The binder covered a largely helical surface of the target, a type IV pilus assembly protein from Geobacteraceae (possibly a single domain of it). On this surface, tyrosine and leucine side chains lay among charged residues, with a short strand and a loop at one edge. The binder was a nanobody (VHH) of 119 residues that reached the site with all three complementarity-determining regions (CDRs).

Target sequence: MIEQRRFHRVRFTAKSELNHNDITYQGQLENISLSGALVSCIDGIIVPQGEECTLTVYLDWENLPLRLVVEIIHASFTMVGMKFVSCDADTKGRLYKLMERVTTEPDRLRNELRLLDRESD

Starting nanobody: QVQLVESGGGLVQAGGSLRLSCGASGTISSIVEMGWYRQASGKQRELVASIYSDGGTDYADSVKGRFTISRDNAKNTVYLQMNSLKPEDTAVYYCKALGFDTERLKKYWGQGTQVTVSS

This is the structural model for those sequences.
């Protein structure tokens, strides 16, 4: 896969779960962006590329987890790459606040916001 | 329905100062940027200043050192302090906010406030 990422990825570890058709895979978030994530699953995963899952990310500083509908882009052994498909408005804003909290490149995050602003027209 | 309400415009002599305020009415679930744009007669709307939710700011080159944007997080209000005003600052000033609504980034605009700088 040679897709150029339009949104920077930040290394950020957090307990996570991936749910597909009522099967829950326990895992750990490895990195995250405004548009996608990489998750390592403890017991491996058997979800085909292109399938939708629900990603749940648990944050240490608050009780309400992030929940996103994702599409599996690549799964190799225990590593699963995904893109975000949908979420609640509160979750999208909370994802942005997470990125503000964990990024070491705030200017890149602001440029990404400008891209989203332009595309929302 | 969210509305942005501007205040503080008016007529001022060159060299003077004005302070614009913009407050949101209604609910924006997550505001990530607020700012000011202006449109002079016969010209395109242009950025004046923006402030991001992390406190970062951007300014148009023409206002750097004269204008200051600030935000009162408790009141969900943004201010533009305009000092050393020049006749070329004459324009309608619009407040803009960006926030997430459902899955999408949404733009909100105020109705504008006139600033007129006389020589």
């Amino acid at each position: 896969m040679i897709e150029q990422r339009r949104f920077h990825r930040v290394r950020f570890t957090a307990k996570s779960e991936l749910n597909h058709n009522d099967i829950t895979y326990q895992g750990q978030l490895e990195n995250i962006s405004l548009s996608g994530a990489l998750v390592s699953c403890i017991d491996g995963i058997i979800v085909p590329q292109g399938e939708e899952c629900t990603l749940t990310v648990y944050l240490d500083w608050e009780n309400l987890p992030l929940r996103l509908v994702v599409e599996i882009i690549h799964a190799s052994f225990t590593m699963v790459g995904m893109k975000f498909v949908s979420c609640d408005a509160d979750t999208k804003g909370r994802l942005y606040k997470l990125m503000e909290r964990v990024t070491t490149e705030p200017d890149r995050l602001r440029n990404e916001l400008r891209l989203l602003d332009r595309e929302s027209d | 329905q969210v509305q942005l309400v501007e205040s503080g415009g008016g007529l001022v002599q060159a060299g003077g100062s004005l302070r614009l305020s913009c407050g949101a009415s209604g609910t924006i679930s997550s505001i990530v940027e607020m700012g000011w744009y202006r449109q002079a007669s016969g010209k395109q709307r242009e950025l004046v200043a923006s402030i991001y939710s992390d406190g970062g700011t951007d300014y148009a080159d023409s206002v750097k050192g004269r204008f200051t944007i600030s935000r009162d997080n408790a009141k969900n209000t943004v201010y533009l302090q305009m000092n050393s005003l020049k006749p070329e600052d004459t324009a309608v000033y619009y407040c803009k906010a960006l926030g997430f609504d459902t899955e999408r980034l949404k733009k909100y605009w105020g109705q504008g406030t006139q600033v007129t700088v006389s020589s």

Binding was never measured, and every structure and outcome described here came from a structure prediction model. Numbering is sequential along each chain and follows no antibody scheme. Each design was made from the best one so far, called the incumbent, and compared with it.

## Design 1: S30E/S53D

Two binder serines became acidic: S30 in CDR1, which had rested against target G93, and S53 in CDR2, which had hydrogen-bonded to target E100. Predicted affinity decreased sharply, and the nanobody could not be placed reliably. A carboxylate at position 53 would probably repel target E100, although the effects of the two mutations could not be separated.

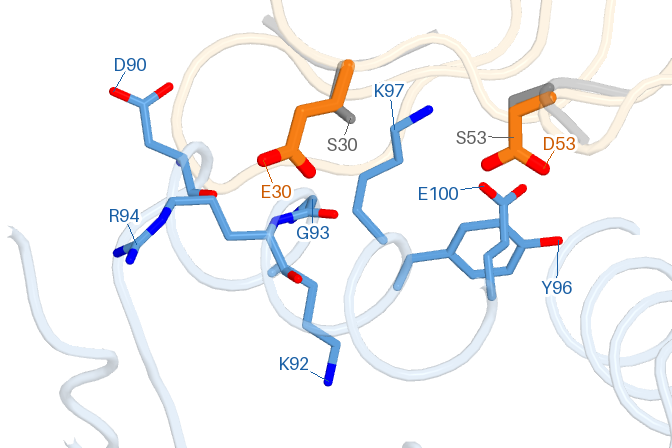
S30E/S53D laid onto the earlier pose near target G93, K97 and E100, with old side chains gray, new ones orange and target residues blue. Only one of the repeated predictions is pictured each time, with dashes for its possible hydrogen bonds; the text follows the consensus of the predictions, so the two can differ.

## Design 2: D54N/L98F

In CDR2, D54 had formed a salt bridge with target R110 and a backbone hydrogen bond with target E100. In CDR3, L98 had lain against target L113 and D117. The double mutant ranked far lower than the starting design and had no dependable pose. Loss of the charge pair, crowding by the phenyl ring, or both could have been responsible.

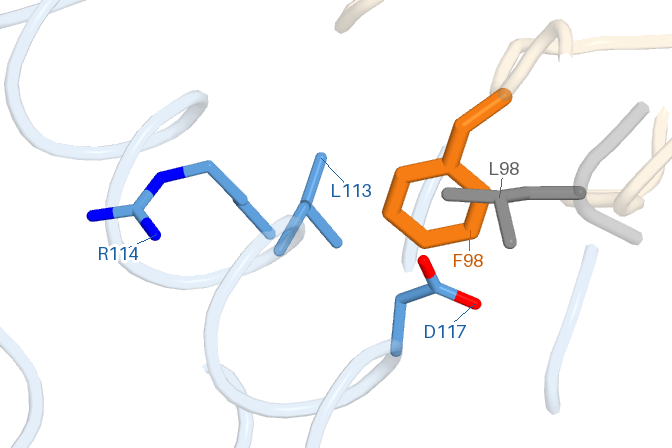
L98F beside target L113, R114 and D117.

## Design 3: K96I/F100M

Both mutations fell in CDR3, where K96 had paired with target D117 and F100 had packed against target K92, G93 and Y96. The predicted effect was negative, and the binding mode became uncertain. Isoleucine cannot form a salt bridge and methionine lacks a flat aromatic face, so either change may have contributed.

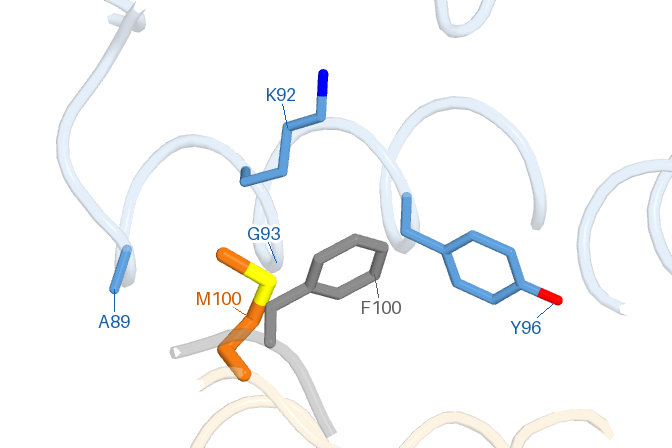
F100M laid onto the earlier pose, with target A89, K92, G93 and Y96.

## Design 4: D54N/K96F

This design neutralized binder D54 and K96, the salt-bridge partners of target R110 and D117, respectively. It was predicted to be very harmful, and no convincing complex emerged. Each position had now been altered in two unfavorable designs, which suggested that these charges mattered without isolating either.

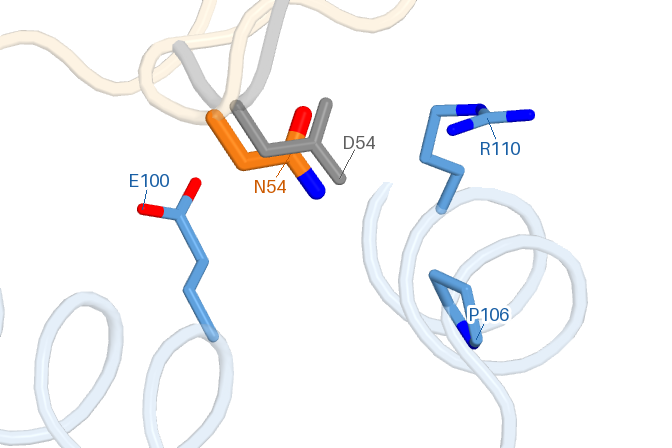
D54N with target E100, P106 and R110.

## Design 5: Y52F/T102G

Y52 in CDR2 had packed against target R110 and L113 and hydrogen-bonded to target R114, while T102 in CDR3 had only grazed target A89 and K92. Predicted affinity increased, and the double mutant became the incumbent.

Binder F52 kept the ring's packing, and although its hydroxyl was gone, target R114 gained a hydrogen bond from binder S50. Binder G102 remained at the fringe of the interface. The hydroxyl thus appeared dispensable, and glycine may have relaxed the loop, but the contacts did not reveal which change brought the gain.

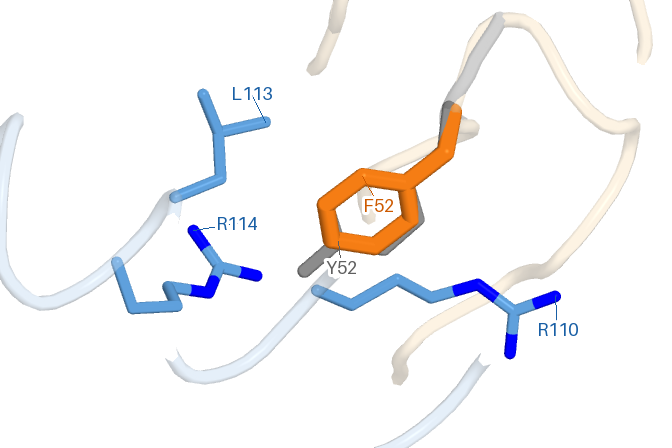
Y52F against target R110, L113 and R114.

## Design 6: G102S/K107R

Within CDR3, G102 had brushed target A89 and K92, and K107 had held target D117 through a salt bridge and a hydrogen bond to its backbone. The design ranked lower than the incumbent. Binder R107 kept both interactions and added a salt bridge to target D121, while binder S102 lightly touched target D88 and A89. Elsewhere, binder D54 stopped packing against target E100. These small shifts offered no clear explanation for the decline.

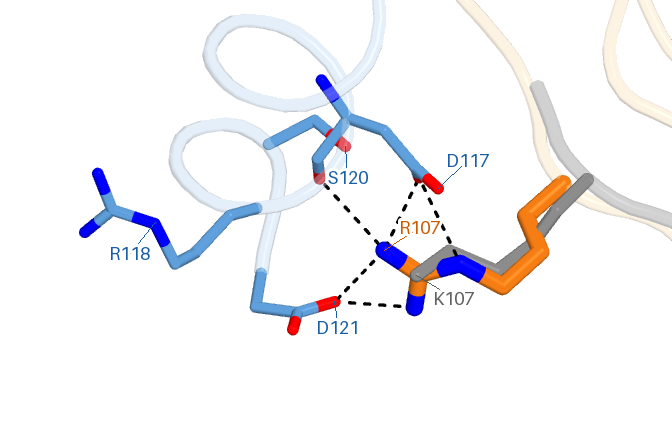
K107R near target D117, S120 and D121.

## Design 7: D54W/D101I

Hydrophobic residues replaced two binder aspartates. D54 had contacted target E100 and paired with target R110, whereas D101 in CDR3 had made no lasting contact. The predicted effect was strongly negative. The tryptophan lay against target E100 and P106 with no salt bridge, and the isoleucine found no steady partner. The lost charge pair was a plausible cause, though an effect of D101I on loop shape could not be excluded.

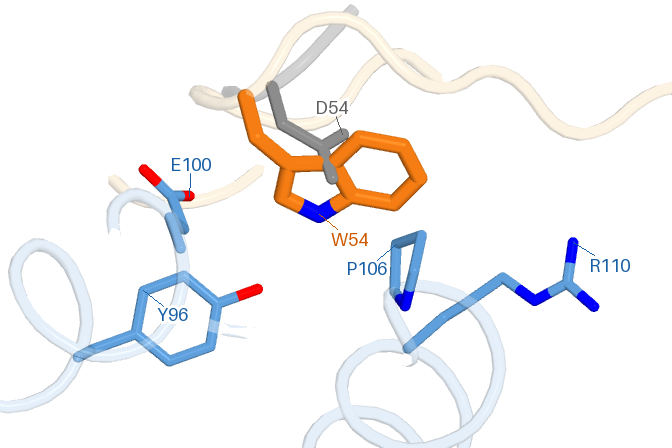
D54W among target Y96, E100, P106 and R110.

## Design 8: D54Q

Here binder D54, which sat between the opposite charge of target R110 and the like charge of target E100, was mutated alone. Predicted affinity decreased. Glutamine preserved the packing and backbone hydrogen bond with target E100, and binder S29 and S53 gained contacts with target K97, but the salt bridge disappeared. Attraction to the arginine seemed to outweigh repulsion from the glutamate, in keeping with every other replacement at this position.

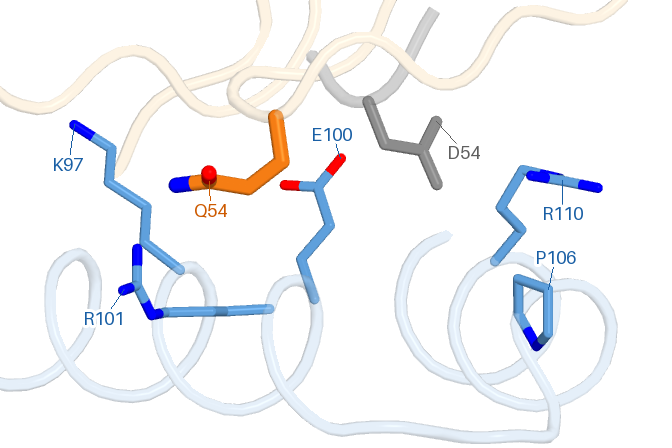
D54Q with target K97, E100 and R110.

## Design 9: D58E

D58 in CDR2, a salt-bridge partner of target R114, was lengthened by one methylene group. The mutation was predicted to be harmless but brought no gain, and it was not retained. Glutamate made the same salt bridge, presumably because the flexible arginine could accommodate either length.

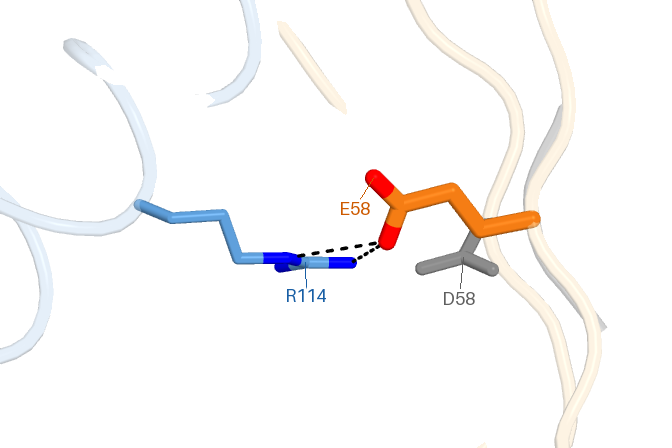
D58E and target R114.

## Design 10: L105W

L105 in CDR3 had nestled against target L113, L116 and D117. With tryptophan in its place, the design ranked far lower, and its position on the target was unresolved. The indole was probably too bulky for the space that leucine had filled along the helix.

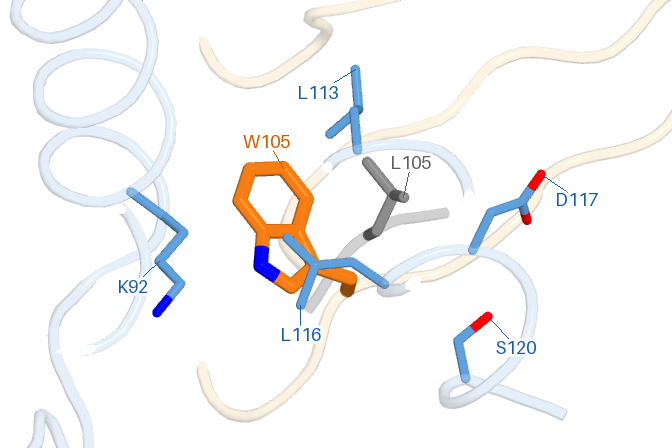
L105W near target K92, L113, L116 and D117.

## Design 11: F52L

Leucine replaced the ring of binder F52, which had lain across target R110 and L113. A large decrease in predicted affinity followed, and the pose shifted. The leucine touched target R110 and R114 but no longer L113. Binder V32 lost target Y96 and binder S53 lost its hydrogen bond to target E100, while binder E33 picked up contacts with target R114 and R118. An aromatic ring at position 52 therefore appeared to help hold the whole interface in register.

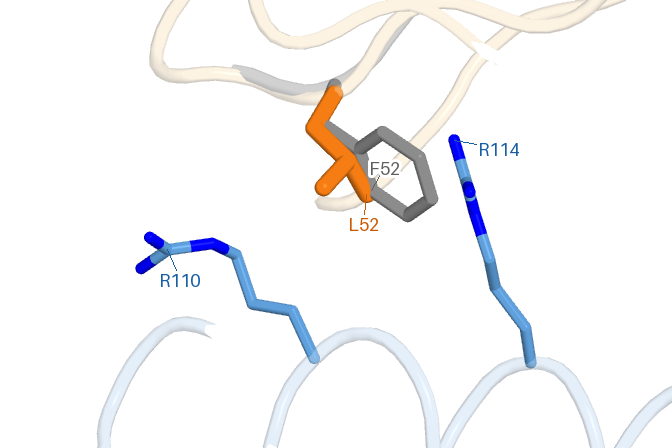
F52L with target R110 and R114, the old binder laid onto the new pose.

## Design 12: F52Y/E103L

Binder F52, which packed against target R110 and L113, reverted to tyrosine. Leucine also replaced E103 in CDR3, which had touched target S86 and C87 and hydrogen-bonded to the latter's backbone. Predicted affinity was essentially unchanged, so the incumbent stood.

The tyrosine regained its hydrogen bond to target R114 as binder S50 lost its own, and the leucine spread across target F84, V85, S86 and C87. The two mutations might each have been neutral, or might have offset one another.

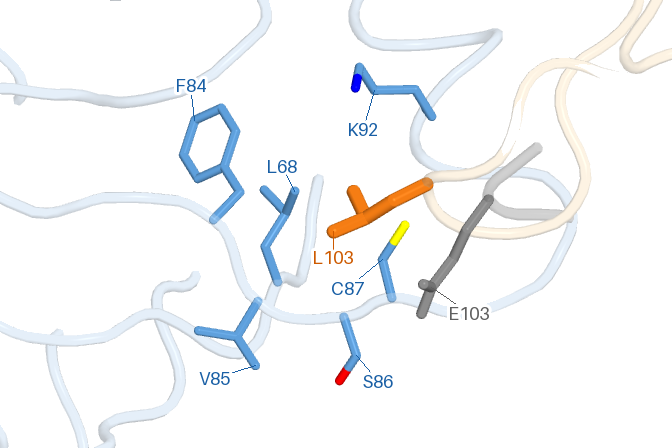
E103L beside target F84, V85, S86 and C87.

## Design 13: L98I/G102S

Binder L98 had contacted target L113 and D117, and binder G102 had skimmed target A89 and K92. Together the mutations were predicted to be highly harmful. The isoleucine reached only target D117, and the serine only grazed target A89. Binder L105 also lost target L113 and binder E103 lost target C87, although binder K107 gained a hydrogen bond to target S120. Such scattered changes suggested that CDR3 had been displaced, perhaps by the branching of isoleucine near the backbone, though neither mutation was tested alone.

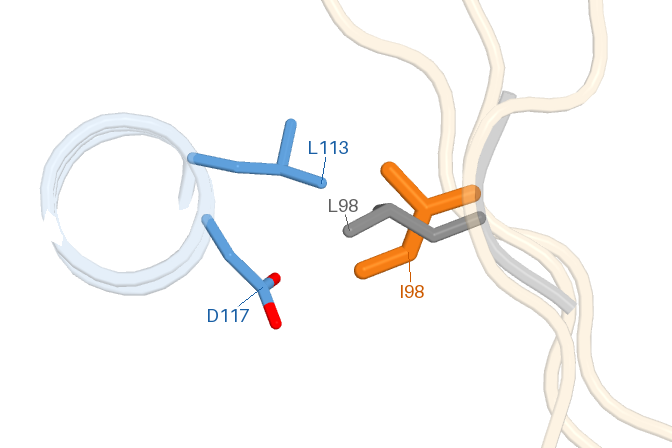
L98I with target L113 and D117.

## Design 14: E103V

Valine replaced binder E103, which had packed against target S86 and C87 and bonded to the backbone of the latter. The design ranked lower. Valine kept the packing but lost the hydrogen bond, and it was apparently too short to reach new surface in compensation.

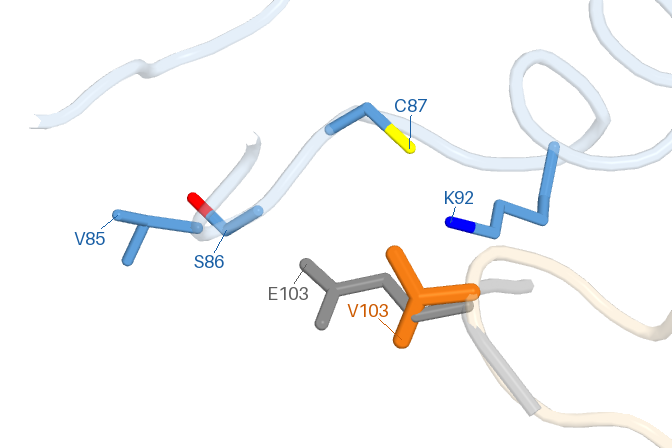
E103V near target V85, S86, C87 and K92.

## Design 15: S50I/S53Y

Two CDR2 serines were enlarged: S50, hydrogen-bonded to target R114, and S53, hydrogen-bonded to target E100. The predicted effect was large and negative, with no trustworthy pose. Bulky side chains may not have fitted where small hydroxyls had met the target's charges, but either mutation could have dominated.

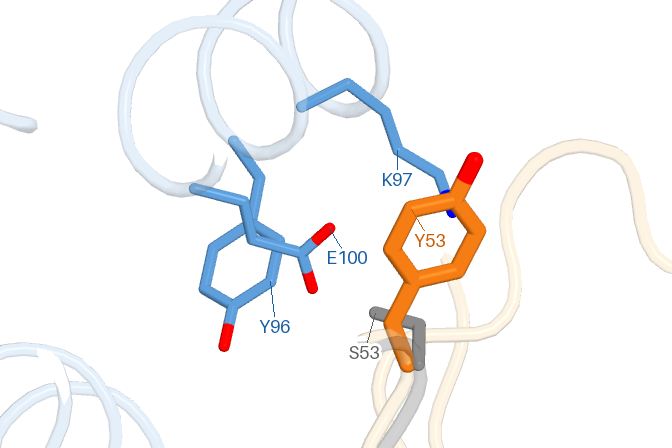
S53Y laid onto the earlier pose, with target Y96, K97 and E100.

## Design 16: E33L/L98S

E33 in CDR1 had formed a salt bridge with target R114 while lying close to the like charge of target D117. Binder L98 had packed against target L113 and D117. This design ranked higher and became the incumbent.

Binder L33 now rested on target D117, and binder S98 hydrogen-bonded to it. Binder F52, F100 and K107 gained packing against target R114, L113 and S120, respectively, while binder S50 lost its bond to target R114 and binder K107 its salt bridge to target D117. The pair plausibly gave that aspartate better surroundings by removing a nearby negative charge and supplying a hydrogen-bond donor, but neither mutation could be credited separately.

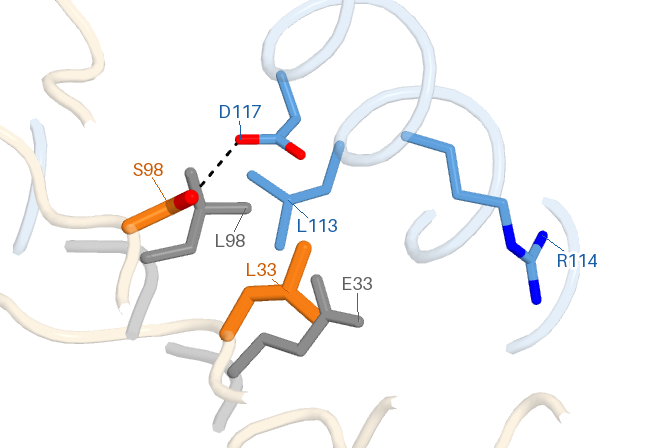
E33L/L98S with target L113, R114 and D117.

## Design 17: G102Q

In the new incumbent, binder G102 made a backbone-to-backbone hydrogen bond with target A89. Substituting glutamine had a roughly neutral predicted effect, and the mutation was not carried forward. The bond persisted, as might be expected of an interaction that needs no side chain.

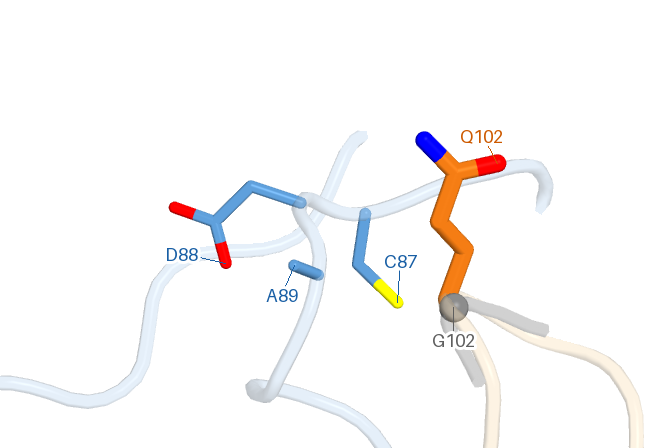
G102Q alongside target C87, D88 and A89.

## Design 18: E103L

This mutation was now made alone. In the incumbent, binder E103 had packed against target S86 and C87, bonded to the latter's backbone and formed a salt bridge with target K92. Predicted affinity increased, and the mutation was kept.

Leucine gave up the polar interactions but covered target F84, V85, S86 and C87. Binder L33 also reached target L113, while binder K107 left target S120 and traded its bond to the backbone of target D117 for bonds to those of L116 and E119. Broader packing along the strand, which valine had not achieved, was the likely benefit. The neutral result of Design 12 may have reflected the accompanying F52Y or the different background.

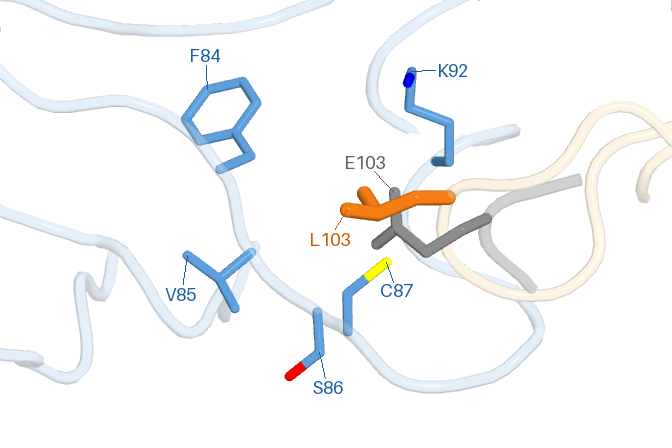
E103L with target F84, V85, S86, C87 and K92.

## The final design and the target's preferences

Design 18 was the best overall. It carried E33L/Y52F/L98S/T102G/E103L, ranked far higher than the starting nanobody and had a confidently predicted interface.

Final nanobody: QVQLVESGGGLVQAGGSLRLSCGASGTISSIVLMGWYRQASGKQRELVASIFSDGGTDYADSVKGRFTISRDNAKNTVYLQMNSLKPEDTAVYYCKASGFDGLRLKKYWGQGTQVTVSS

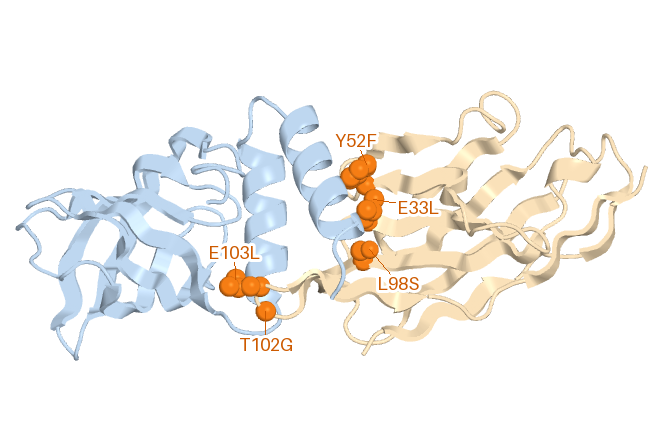
The whole final complex, with the target pale blue, the binder pale orange and the side chains that differ from the start as orange spheres.

The predictions favored a hydrophobic center around target L113, formed by binder V32, L33, F52, F100 and L105, with binder V32 and F100 also covering target Y96. Binder position 52 called for an aromatic ring, and position 105 for leucine over tryptophan. At the edge, leucine at binder position 103 suited the target stretch from F84 to C87, whereas the shorter valine did not.

Around this center, the favored designs matched the target's charges. They kept aspartate at binder position 54 for target R110, and either acidic residue served at position 58 for target R114. Binder S53 hydrogen-bonded to target K97 and E100. Target D117 was best met by binder K96 together with the L33/S98 pair, and binder K107 reached target D121. Binder position 102 bonded through its backbone and accepted glycine or glutamine.

The predictions argued most directly against removing the charge at binder position 54, losing the ring at 52, placing tryptophan at 105 or valine at 103. On the weaker evidence of double mutants, they also disfavored acidic or bulky residues at binder position 53, hydrophobic residues at 96, and phenylalanine or isoleucine at 98.